The target is a bacterial [ribosomal protein bS18]-alanine N-acetyltransferase: MLPEHLDEVLKIEEVSFPSPWKKQTYLNELLFNNFAHYFVCMLKGSVIGYMGMWIVIDEGHITTIAVAPEYRGKRIAEKMLNFAADYAKKWGAVKLVLEVRVSNLSAQKLYRRMGFKNIGIRKEYYSDSREDAIVMLKPIGNIDEEN

The starting design is a 74-residue minibinder: MSPEERRREEIRQRLLPIAIAMLLKLMAQGYRPYQATFQKAKRETDLTGEERRNWESLRRGVYEWVRRNRGIPR

Computed backbone of the complex, before any changes:
Amino acid sequence: MLPEHLDEVLKIEEVSFPSPWKKQTYLNELLFNNFAHYFVCMLKGSVIGYMGMWIVIDEGHITTIAVAPEYRGKRIAEKMLNFAADYAKKWGAVKLVLEVRVSNLSAQKLYRRMGFKNIGIRKEYYSDSREDAIVMLKPIGNIDEEN
Amino acid sequence: MSPEERRREEIRQRLLPIAIAMLLKLMAQGYRPYQATFQKAKRETDLTGEERRNWESLRRGVYEWVRRNRGIPR
């Protein structure tokens, strides 16, 4: 993802999330967050989806994922999640983690199908509604770590 | 909490700011905050044997520090 993609990304963002990120939030992630990795899915020169994650040592944390409405139901989100797993694993991550709204049953179903499991709840995580988040984890490498 | 687990927690609390500072120093040199960079920080930090054995347990504390200081806006 480059700053030149953001106008198309923000169009998808606005129709995908209850509290859309602003352009400046994306710019801060792209330019000033060395933990962050953001990607676009392109078709014929157009942005049809995007995904972002933080890689911190051995963990990939998915921060956002969205598909343009006209391209939903075509397994684009599944392809982006598989790409995220492969990319994070290449850099030594052994797990992917994400938060999802307890009300977002369709996303939870997708994540379970992709091998994510519920590992906990963050109370009142979403500031717009004070909705709880389900924390989900997918193993993507050797998880047996010595403590 | 057992006495051994309390001792490990005391070591983690003392080491965590050191590990964060070393990671940030390496990132300022152009390293990405990957597992390999965390191992490089371990090698470049002057650690006792006990501290070295507890280094890997700092990963969660580093992650939680990143989460608090960068914020996940979702």
């Amino acid at each position: 993802m480059l700053p030149e993609h953001l106008d198309e990304v923000l169009k998808i963002e606005e129709v995908s999330f209850p509290s859309p990120w602003k352009k400046q939030t994306y710019l801060n992630e792209l330019l000033f967050n060395n933990f962050a990795h953001y990607f676009v899915c392109m078709l014929k020169g157009s942005v049809i989806g995007y995904m972002g994650m933080w890689i911190v040592i051995d963990e990939g944390h998915i921060t956002t994922i969205a598909v343009a409405p006209e391209y939903r139901g075509k397994r684009i989100a599944e392809k982006m999640l598989n790409f995220a797993a492969d990319y994070a694993k290449k850099w030594g991550a052994v797990k992917l983690v994400l938060e999802v709204r307890v009300s977002n049953l369709s996303a939870q179903k997708l994540y379970r199908r992709m091998g994510f499991k519920n590992i906990g709840i963050r109370k009142e995580y979403y500031s717009d509604s004070r909705e709880d988040a389900i924390v989900m984890l997918k193993p993507i490498g050797n998880i047996d770590e010595e403590n | 909490m057992s006495p051994e687990e309390r001792r490990r927690e005391e070591i983690r609390q003392r080491l965590l700011p050191i590990a964060i500072a070393m990671l940030l120093k390496l990132m300022a040199q152009g390293y990405r905050p990957y597992q390999a960079t965390f191992q490089k920080a371990k090698r470049e930090t002057d650690l006792t044997g006990e501290e070295r054995r507890n280094w890997e347990s700092l990963r969660r504390g580093v992650y939680e520090w990143v989460r608090r200081n960068r914020g996940i806006p979702r």

The site centres on the target's strand residues W54, I55, V56, E59 and H61, with I57 and D58 in the intervening loop and N33, N34 and F35 in another loop nearby. The binder lays helix 3 across this surface, while its P33 and Q35 form backbone hydrogen bonds with target I57. Its C-terminal tail reaches target E13, F17 and W21. Nothing here rests on measurement, as the structures and the effects of mutations are all predictions.

The first variant, Y63->V, is expected to reduce affinity relative to the start, which is the initial working design. Binder Y63 sits in helix 3, lies against target V56, E59 and H61, and hydrogen-bonds to H61. Valine keeps only the contact with V56. It is probably too short to span this patch, and it has no polar group to offer.

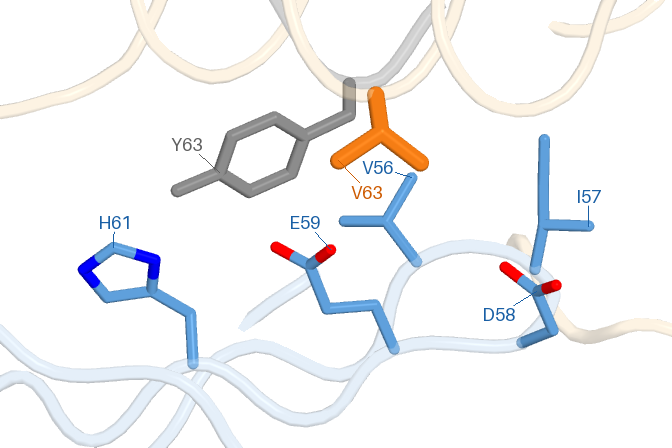
Y63->V is shown with the old side chain in gray, the new one in orange, and target V56, I57, D58, E59 and H61 in blue. These views use one predicted model apiece and draw its polar contacts as dashes; a bond that most other predictions lack is treated as absent in the text.

The pair Y63->H/V66->F is predicted to be neutral. Histidine retains target V56 and E59 and hydrogen-bonds to D58 in place of H61. One turn along the helix, phenylalanine keeps the valine's contacts with target F35 and V56 but loses W54, while binder Y31 and R32 pick up target N34. Gains and losses may cancel, and the working design stays as it is.

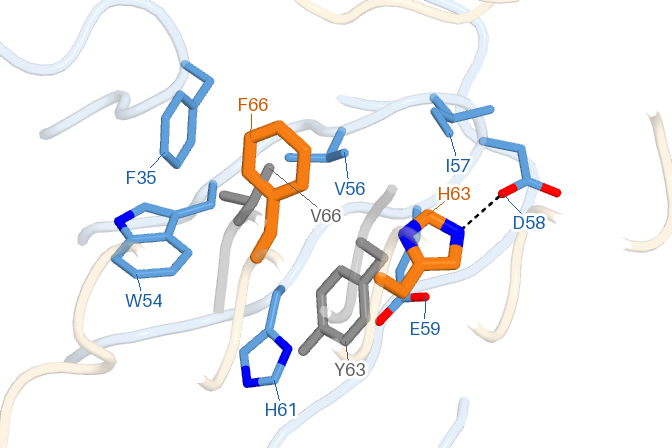
Y63->H/V66->F is shown with target F35, W54, V56, D58, E59 and H61.

With R74->W, the modelled interaction gets weaker. The binder's terminal arginine forms a salt bridge with target E13, rests against F17 and W21, and hydrogen-bonds to T64. Tryptophan finds no lasting contact at all. Aromatic neighbours alone seem insufficient to hold the tail, whereas arginine can lie against rings and satisfy polar partners at once.

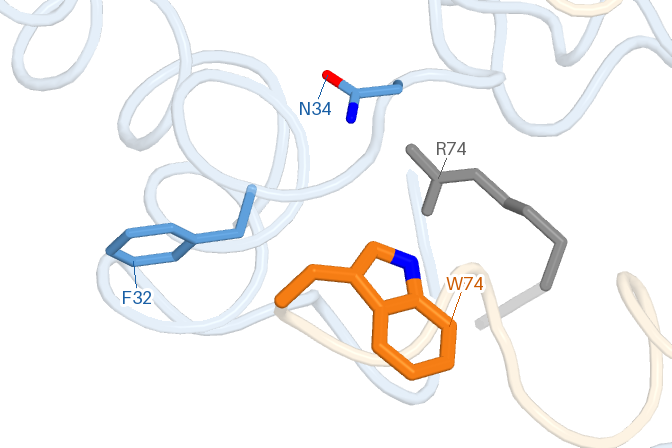
R74->W is shown near target F32 and N34, with the old binder superimposed on the new pose.

R59->M, in helix 3, is predicted to be strongly deleterious. The arginine lies against target I57 and D58 and forms a salt bridge with the latter. With methionine, the binder can no longer be placed reliably on the target. Methionine is also long and flexible, so the missing positive charge is the likely cause.

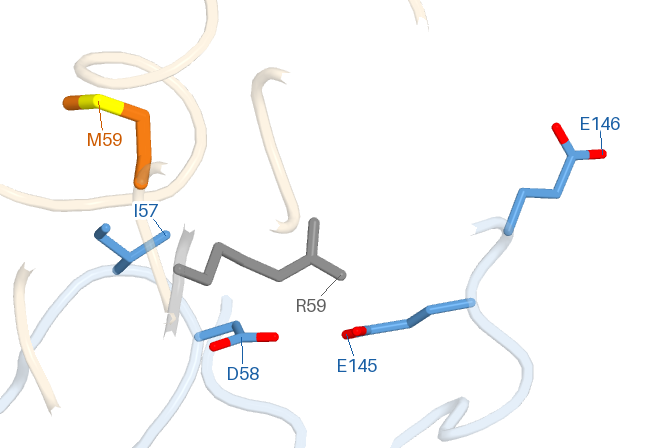
R59->M is overlaid on the earlier pose beside target I57, D58, E145 and E146.

In the tail, I72->M is expected to leave affinity about the same. Methionine preserves the isoleucine's packing against target W54 and H61 and also reaches target T63. The position appears to accept either hydrophobic shape, with no evident reward for the extra reach, and I72 stays.

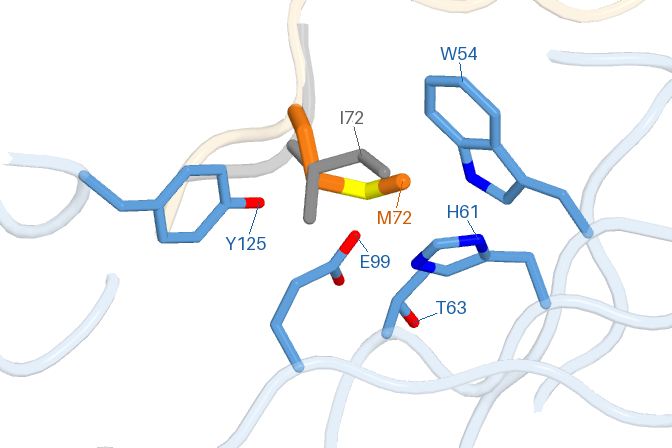
I72->M is shown among target W54, H61, T63, E99 and Y125.

Y63->L is predicted to be deleterious. Leucine holds on to target V56 and E59 but gives up the tyrosine's packing and hydrogen bond with H61. A new salt bridge between binder R67 and target E59 does not make up the difference. Together with the valine and histidine variants, this suggests that the position prefers a ring able to hydrogen-bond.

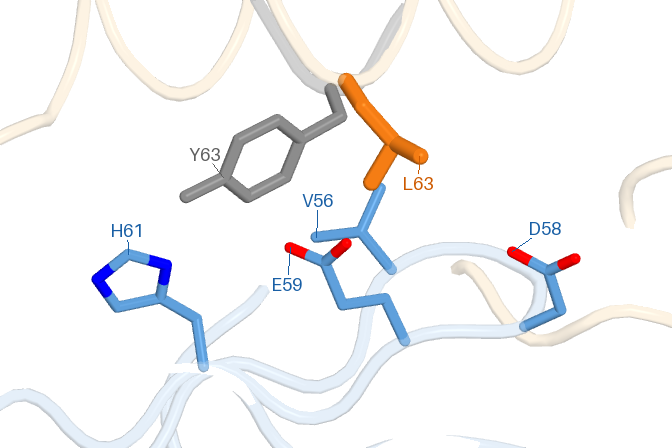
Y63->L is shown against target V56, D58, E59 and H61.

E64->H/R67->L leaves the modelled interaction essentially unchanged. Both positions are in helix 3 near target R122, which binder E64 only grazes and binder R67 confronts with a like charge. Histidine makes no persistent contact, while leucine removes that charge and packs against target W54 and H61. The exchange looks chemically attractive, but the pair brings no net gain and is not carried forward.

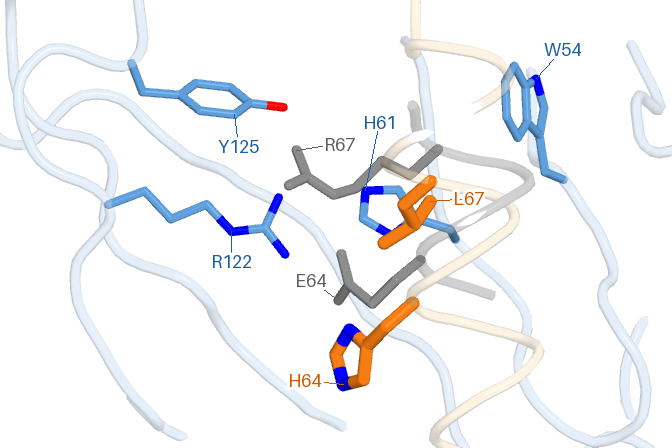
E64->H/R67->L is shown with target W54, H61, R122 and Y125.

V62->P is expected to reduce affinity sharply. Binder V62 is one of several side chains gathered around target I57, and the proline variant has no dependable binding mode. Proline lacks the amide hydrogen that a helix needs, so it probably distorts helix 3 and disturbs far more than one contact.

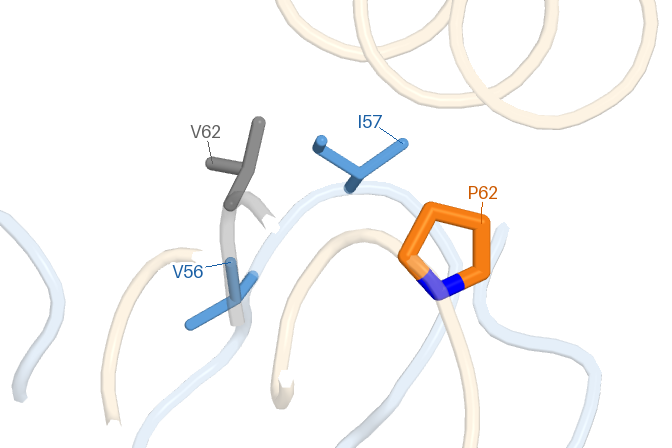
V62->P is overlaid on the earlier pose next to target V56 and I57.

The mutation R59->K is predicted to be neutral. Lysine reproduces the arginine's packing against target I57 and D58, as well as the salt bridge to D58. Set beside methionine, it argues that a positive charge matters here more than the particular shape of the guanidinium group. The working design keeps its arginine.

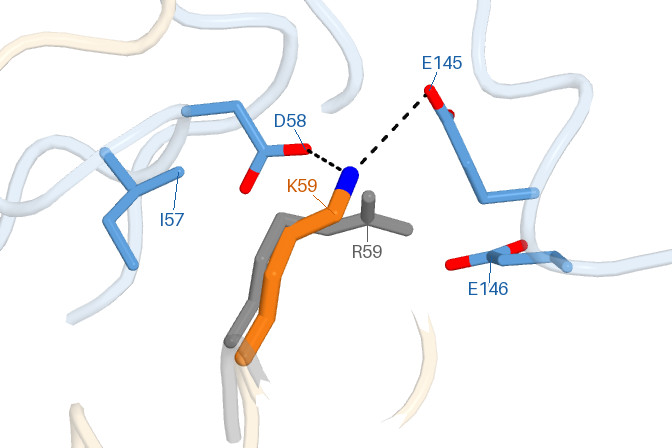
R59->K is shown with target I57, D58, E145 and E146.

With P33->L/R59->K, the modelled interaction gets much weaker. Binder P33, in the loop before helix 2, touches target N34 and F35 and makes a backbone hydrogen bond with I57. The double mutant cannot be positioned with any certainty. Since the lysine is tolerated alone, suspicion falls on the leucine: proline may hold the loop in the shape needed for backbone pairing.

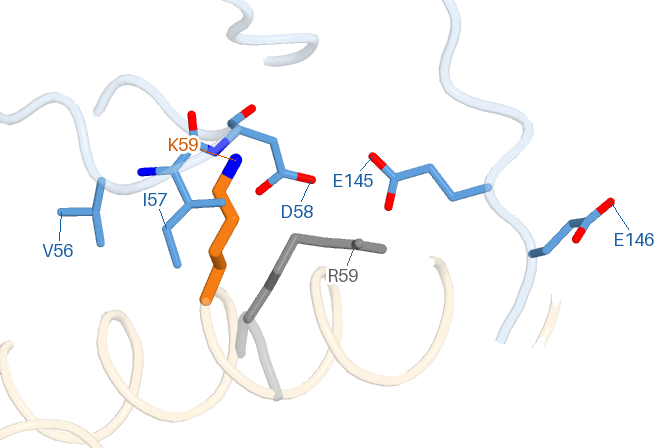
The R59->K mutation of this variant is overlaid on the earlier pose near target V56, I57, D58, E145 and E146.

R70->P is expected to reduce affinity. At the end of helix 3, the arginine leans on target N33 and W54, and proline holds neither. The tail also rearranges, with binder P73 leaving target W21 and meeting Y126. The penalty is smaller than for proline at binder position 62, perhaps because a helix tolerates disruption better at its end.

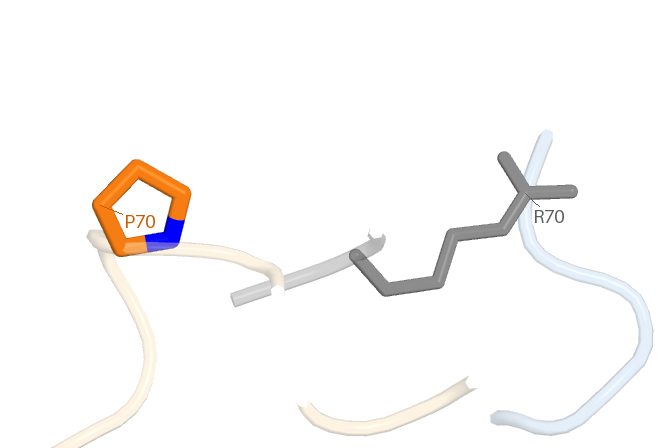
R70->P is shown with the old binder superimposed on the new pose and no target residue near enough to draw.

E64->G/N69->E is predicted to be beneficial. Neither new residue in helix 3 touches the target steadily, and of the old pair only E64 brushes target R122. Elsewhere, binder Y63 gains target K95 and binder I72 gains target T25, while binder P73 loses target W21. The contacts do not readily explain the gain, which may reflect a small resettling of helix and tail. Neither mutation can be credited alone, and both enter the working design.

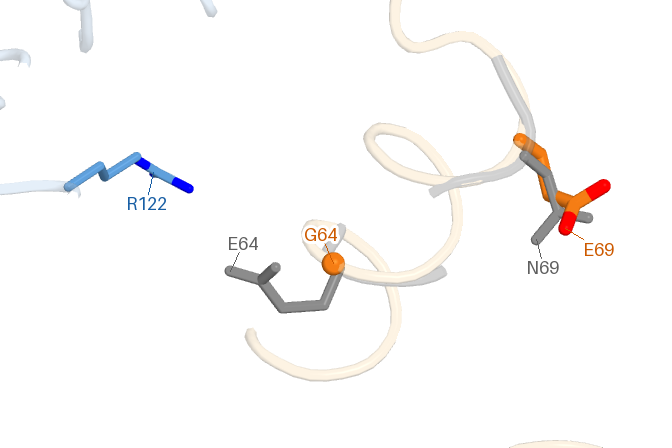
E64->G/N69->E is shown with target R122.

On this background, Y34->N makes the modelled interaction weaker. The tyrosine, in the binder loop before helix 2, packs against target I55 and W91, whereas asparagine only skims I57 and W91. Binder R32 gains a contact with W91, but a small polar residue at position 34 probably leaves this hydrophobic patch poorly covered.

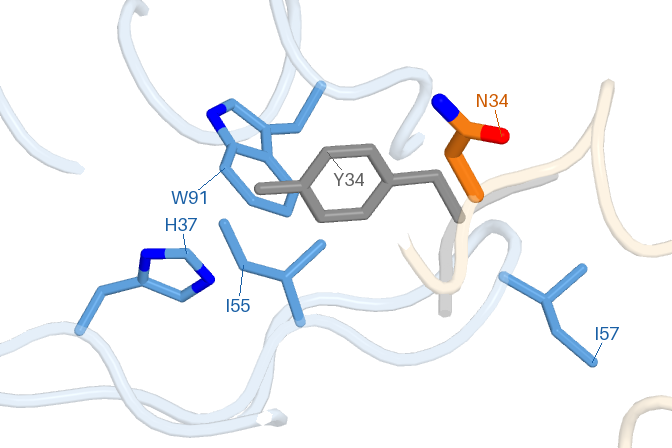
Y34->N is shown with target H37, I55, I57 and W91.

Y34->F is predicted to be strongly deleterious. Phenylalanine could in principle cover target I55 and W91 as tyrosine does, yet no convincing complex emerges. Only the hydroxyl is removed, and it has no steady hydrogen bond to the target in the model. The contacts therefore do not explain why this conservative mutation fares worse than asparagine.

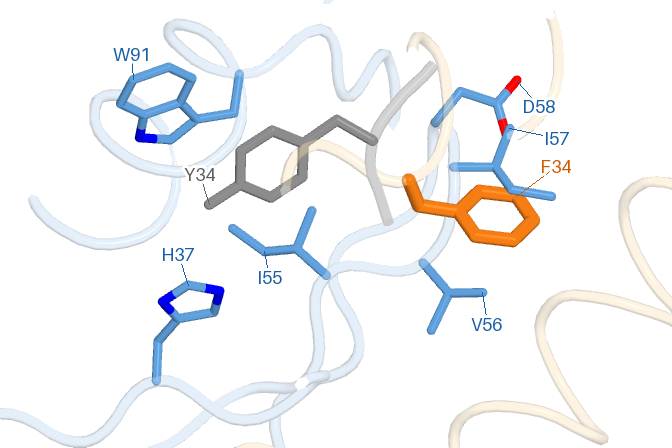
Y34->F is overlaid on the earlier pose among target H37, I55, V56, I57, D58 and W91.

R59->L is expected to reduce affinity greatly. In the working design, the arginine still touches target I57 and pairs with D58; with leucine, the binder's placement becomes uncertain. Two hydrophobic replacements now fare badly where lysine is tolerated, which strengthens the case for a cation opposite target D58.

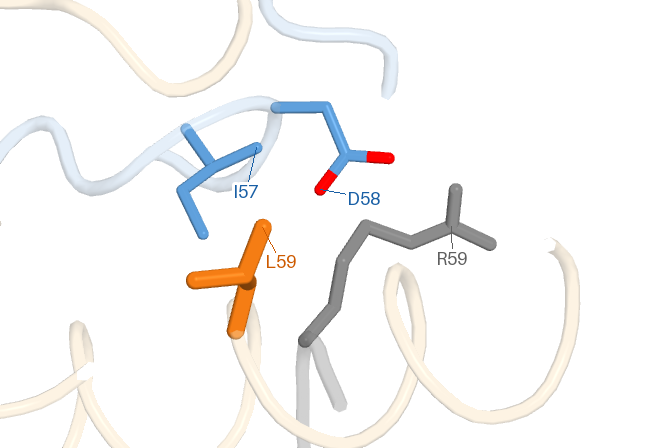
R59->L is overlaid on the earlier pose beside target I57 and D58.

With R70->Y, the modelled interaction gets stronger. Tyrosine keeps the arginine's contacts with target N33 and W54 and adds F35, and binder R67 now also settles against W54. A broad ring plausibly suits the surface formed by these two target aromatics better than a flexible, charged chain does. Y70 joins the working design.

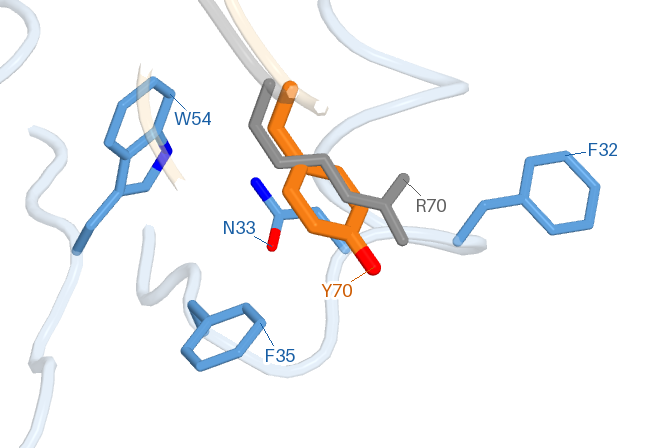
R70->Y is shown with target F32, N33, F35 and W54.

R67->V/Y70->A is predicted to be highly deleterious. Valine still touches target W54 and removes the like charge near R122, but alanine keeps only F35 of the tyrosine's partners. The binder shifts on the target, and its Y63 loses both the hydrogen bond to target D58 and the contact with K95. Loss of the ring at position 70 is a plausible cause, although the two mutations are not tested separately.

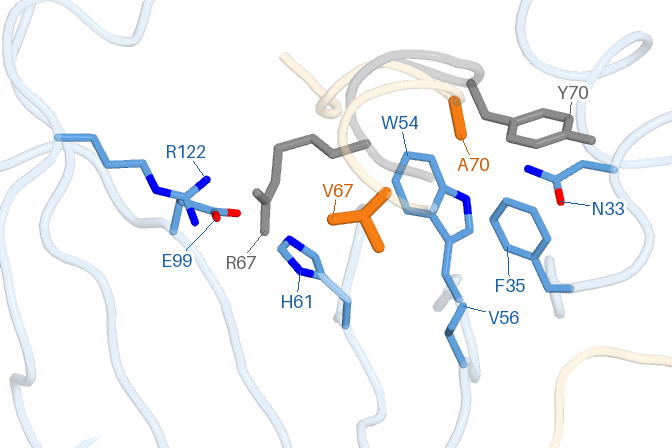
R67->V/Y70->A is shown with target N33, F35, W54, V56, H61 and R122.

Y63->L, now made in the working design carrying G64, E69 and Y70, is expected to reduce affinity severely. Here the tyrosine packs against target V56, E59 and K95 and hydrogen-bonds to D58, and the leucine variant has no well-defined place on the target. The same mutation costs less in the starting design, so the interface may have come to depend more on this tyrosine.

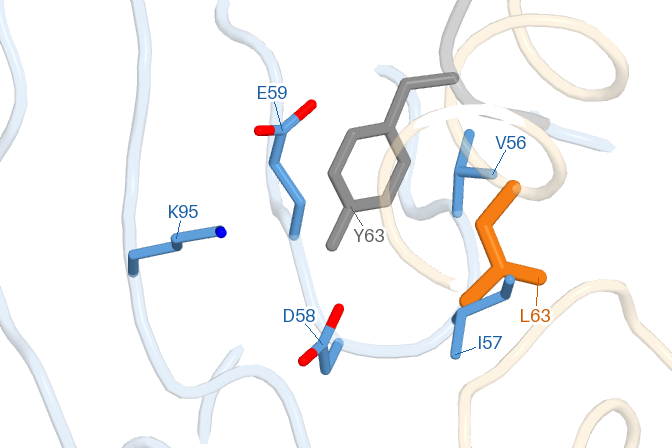
Y63->L is overlaid on the earlier pose with target V56, I57, D58, E59 and K95.

E56->N is expected to enhance affinity. The glutamate, in helix 3, has no stable target contact, and asparagine only just reaches target E146. Nearby, however, binder R59 gains a salt bridge with target D144. Removing a negative charge may let the target's acidic C-terminal segment come closer. The mutation is carried forward.

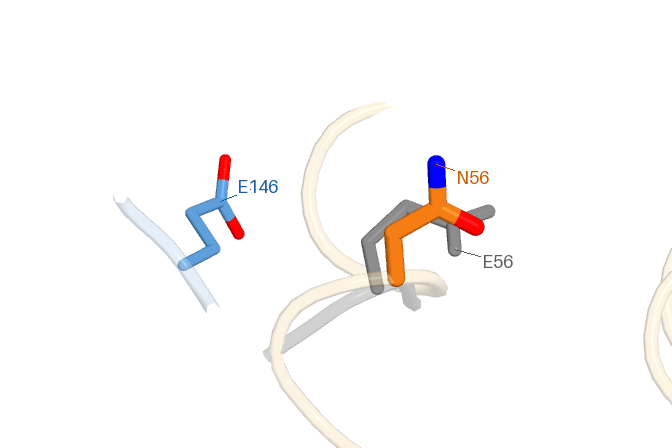
E56->N is shown near target E146.

The best design overall carries E56->N/E64->G/N69->E/R70->Y, and its predicted interaction is much stronger than that of the start, in a confidently modelled complex: MSPEERRREEIRQRLLPIAIAMLLKLMAQGYRPYQATFQKAKRETDLTGEERRNWNSLRRGVYGWVRREYGIPR

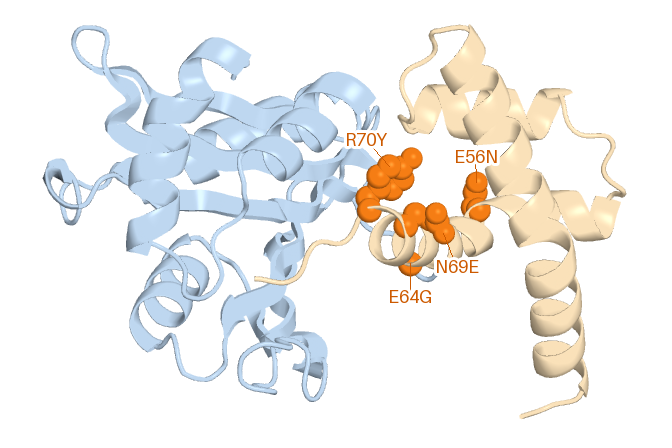
The whole final complex is shown with the target in pale blue, the binder in pale orange, and side chains that differ from the start as orange spheres.

The predictions favor a binder that surrounds target I57, pairing with its backbone through binder P33 and Q35 and packing against it with F38, R59 and V62. Binder position 59 needs a positive side chain, arginine or lysine, opposite target D58. Position 63 prefers a hydrogen-bonding ring over target V56 and E59: tyrosine serves, and histidine is tolerated in a double mutant. Tyrosine is also favored at position 34, against target I55 and W91, and at position 70, where it joins binder V66 on target F35 and W54. In the tail, position 72 accepts isoleucine or methionine, while R74 combines a salt bridge to target E13 with packing against F17 and W21.

At the margins, the models prefer asparagine to glutamate at binder position 56, near the target's acidic end, and favor G64 and E69 as a pair. They argue against proline in helix 3, aliphatic residues at binder positions 59 and 63, tryptophan at 74, and shrinking 67 and 70 together. They also favor leaving binder P33 and Y34 alone, since at position 34 even phenylalanine is predicted to be very costly.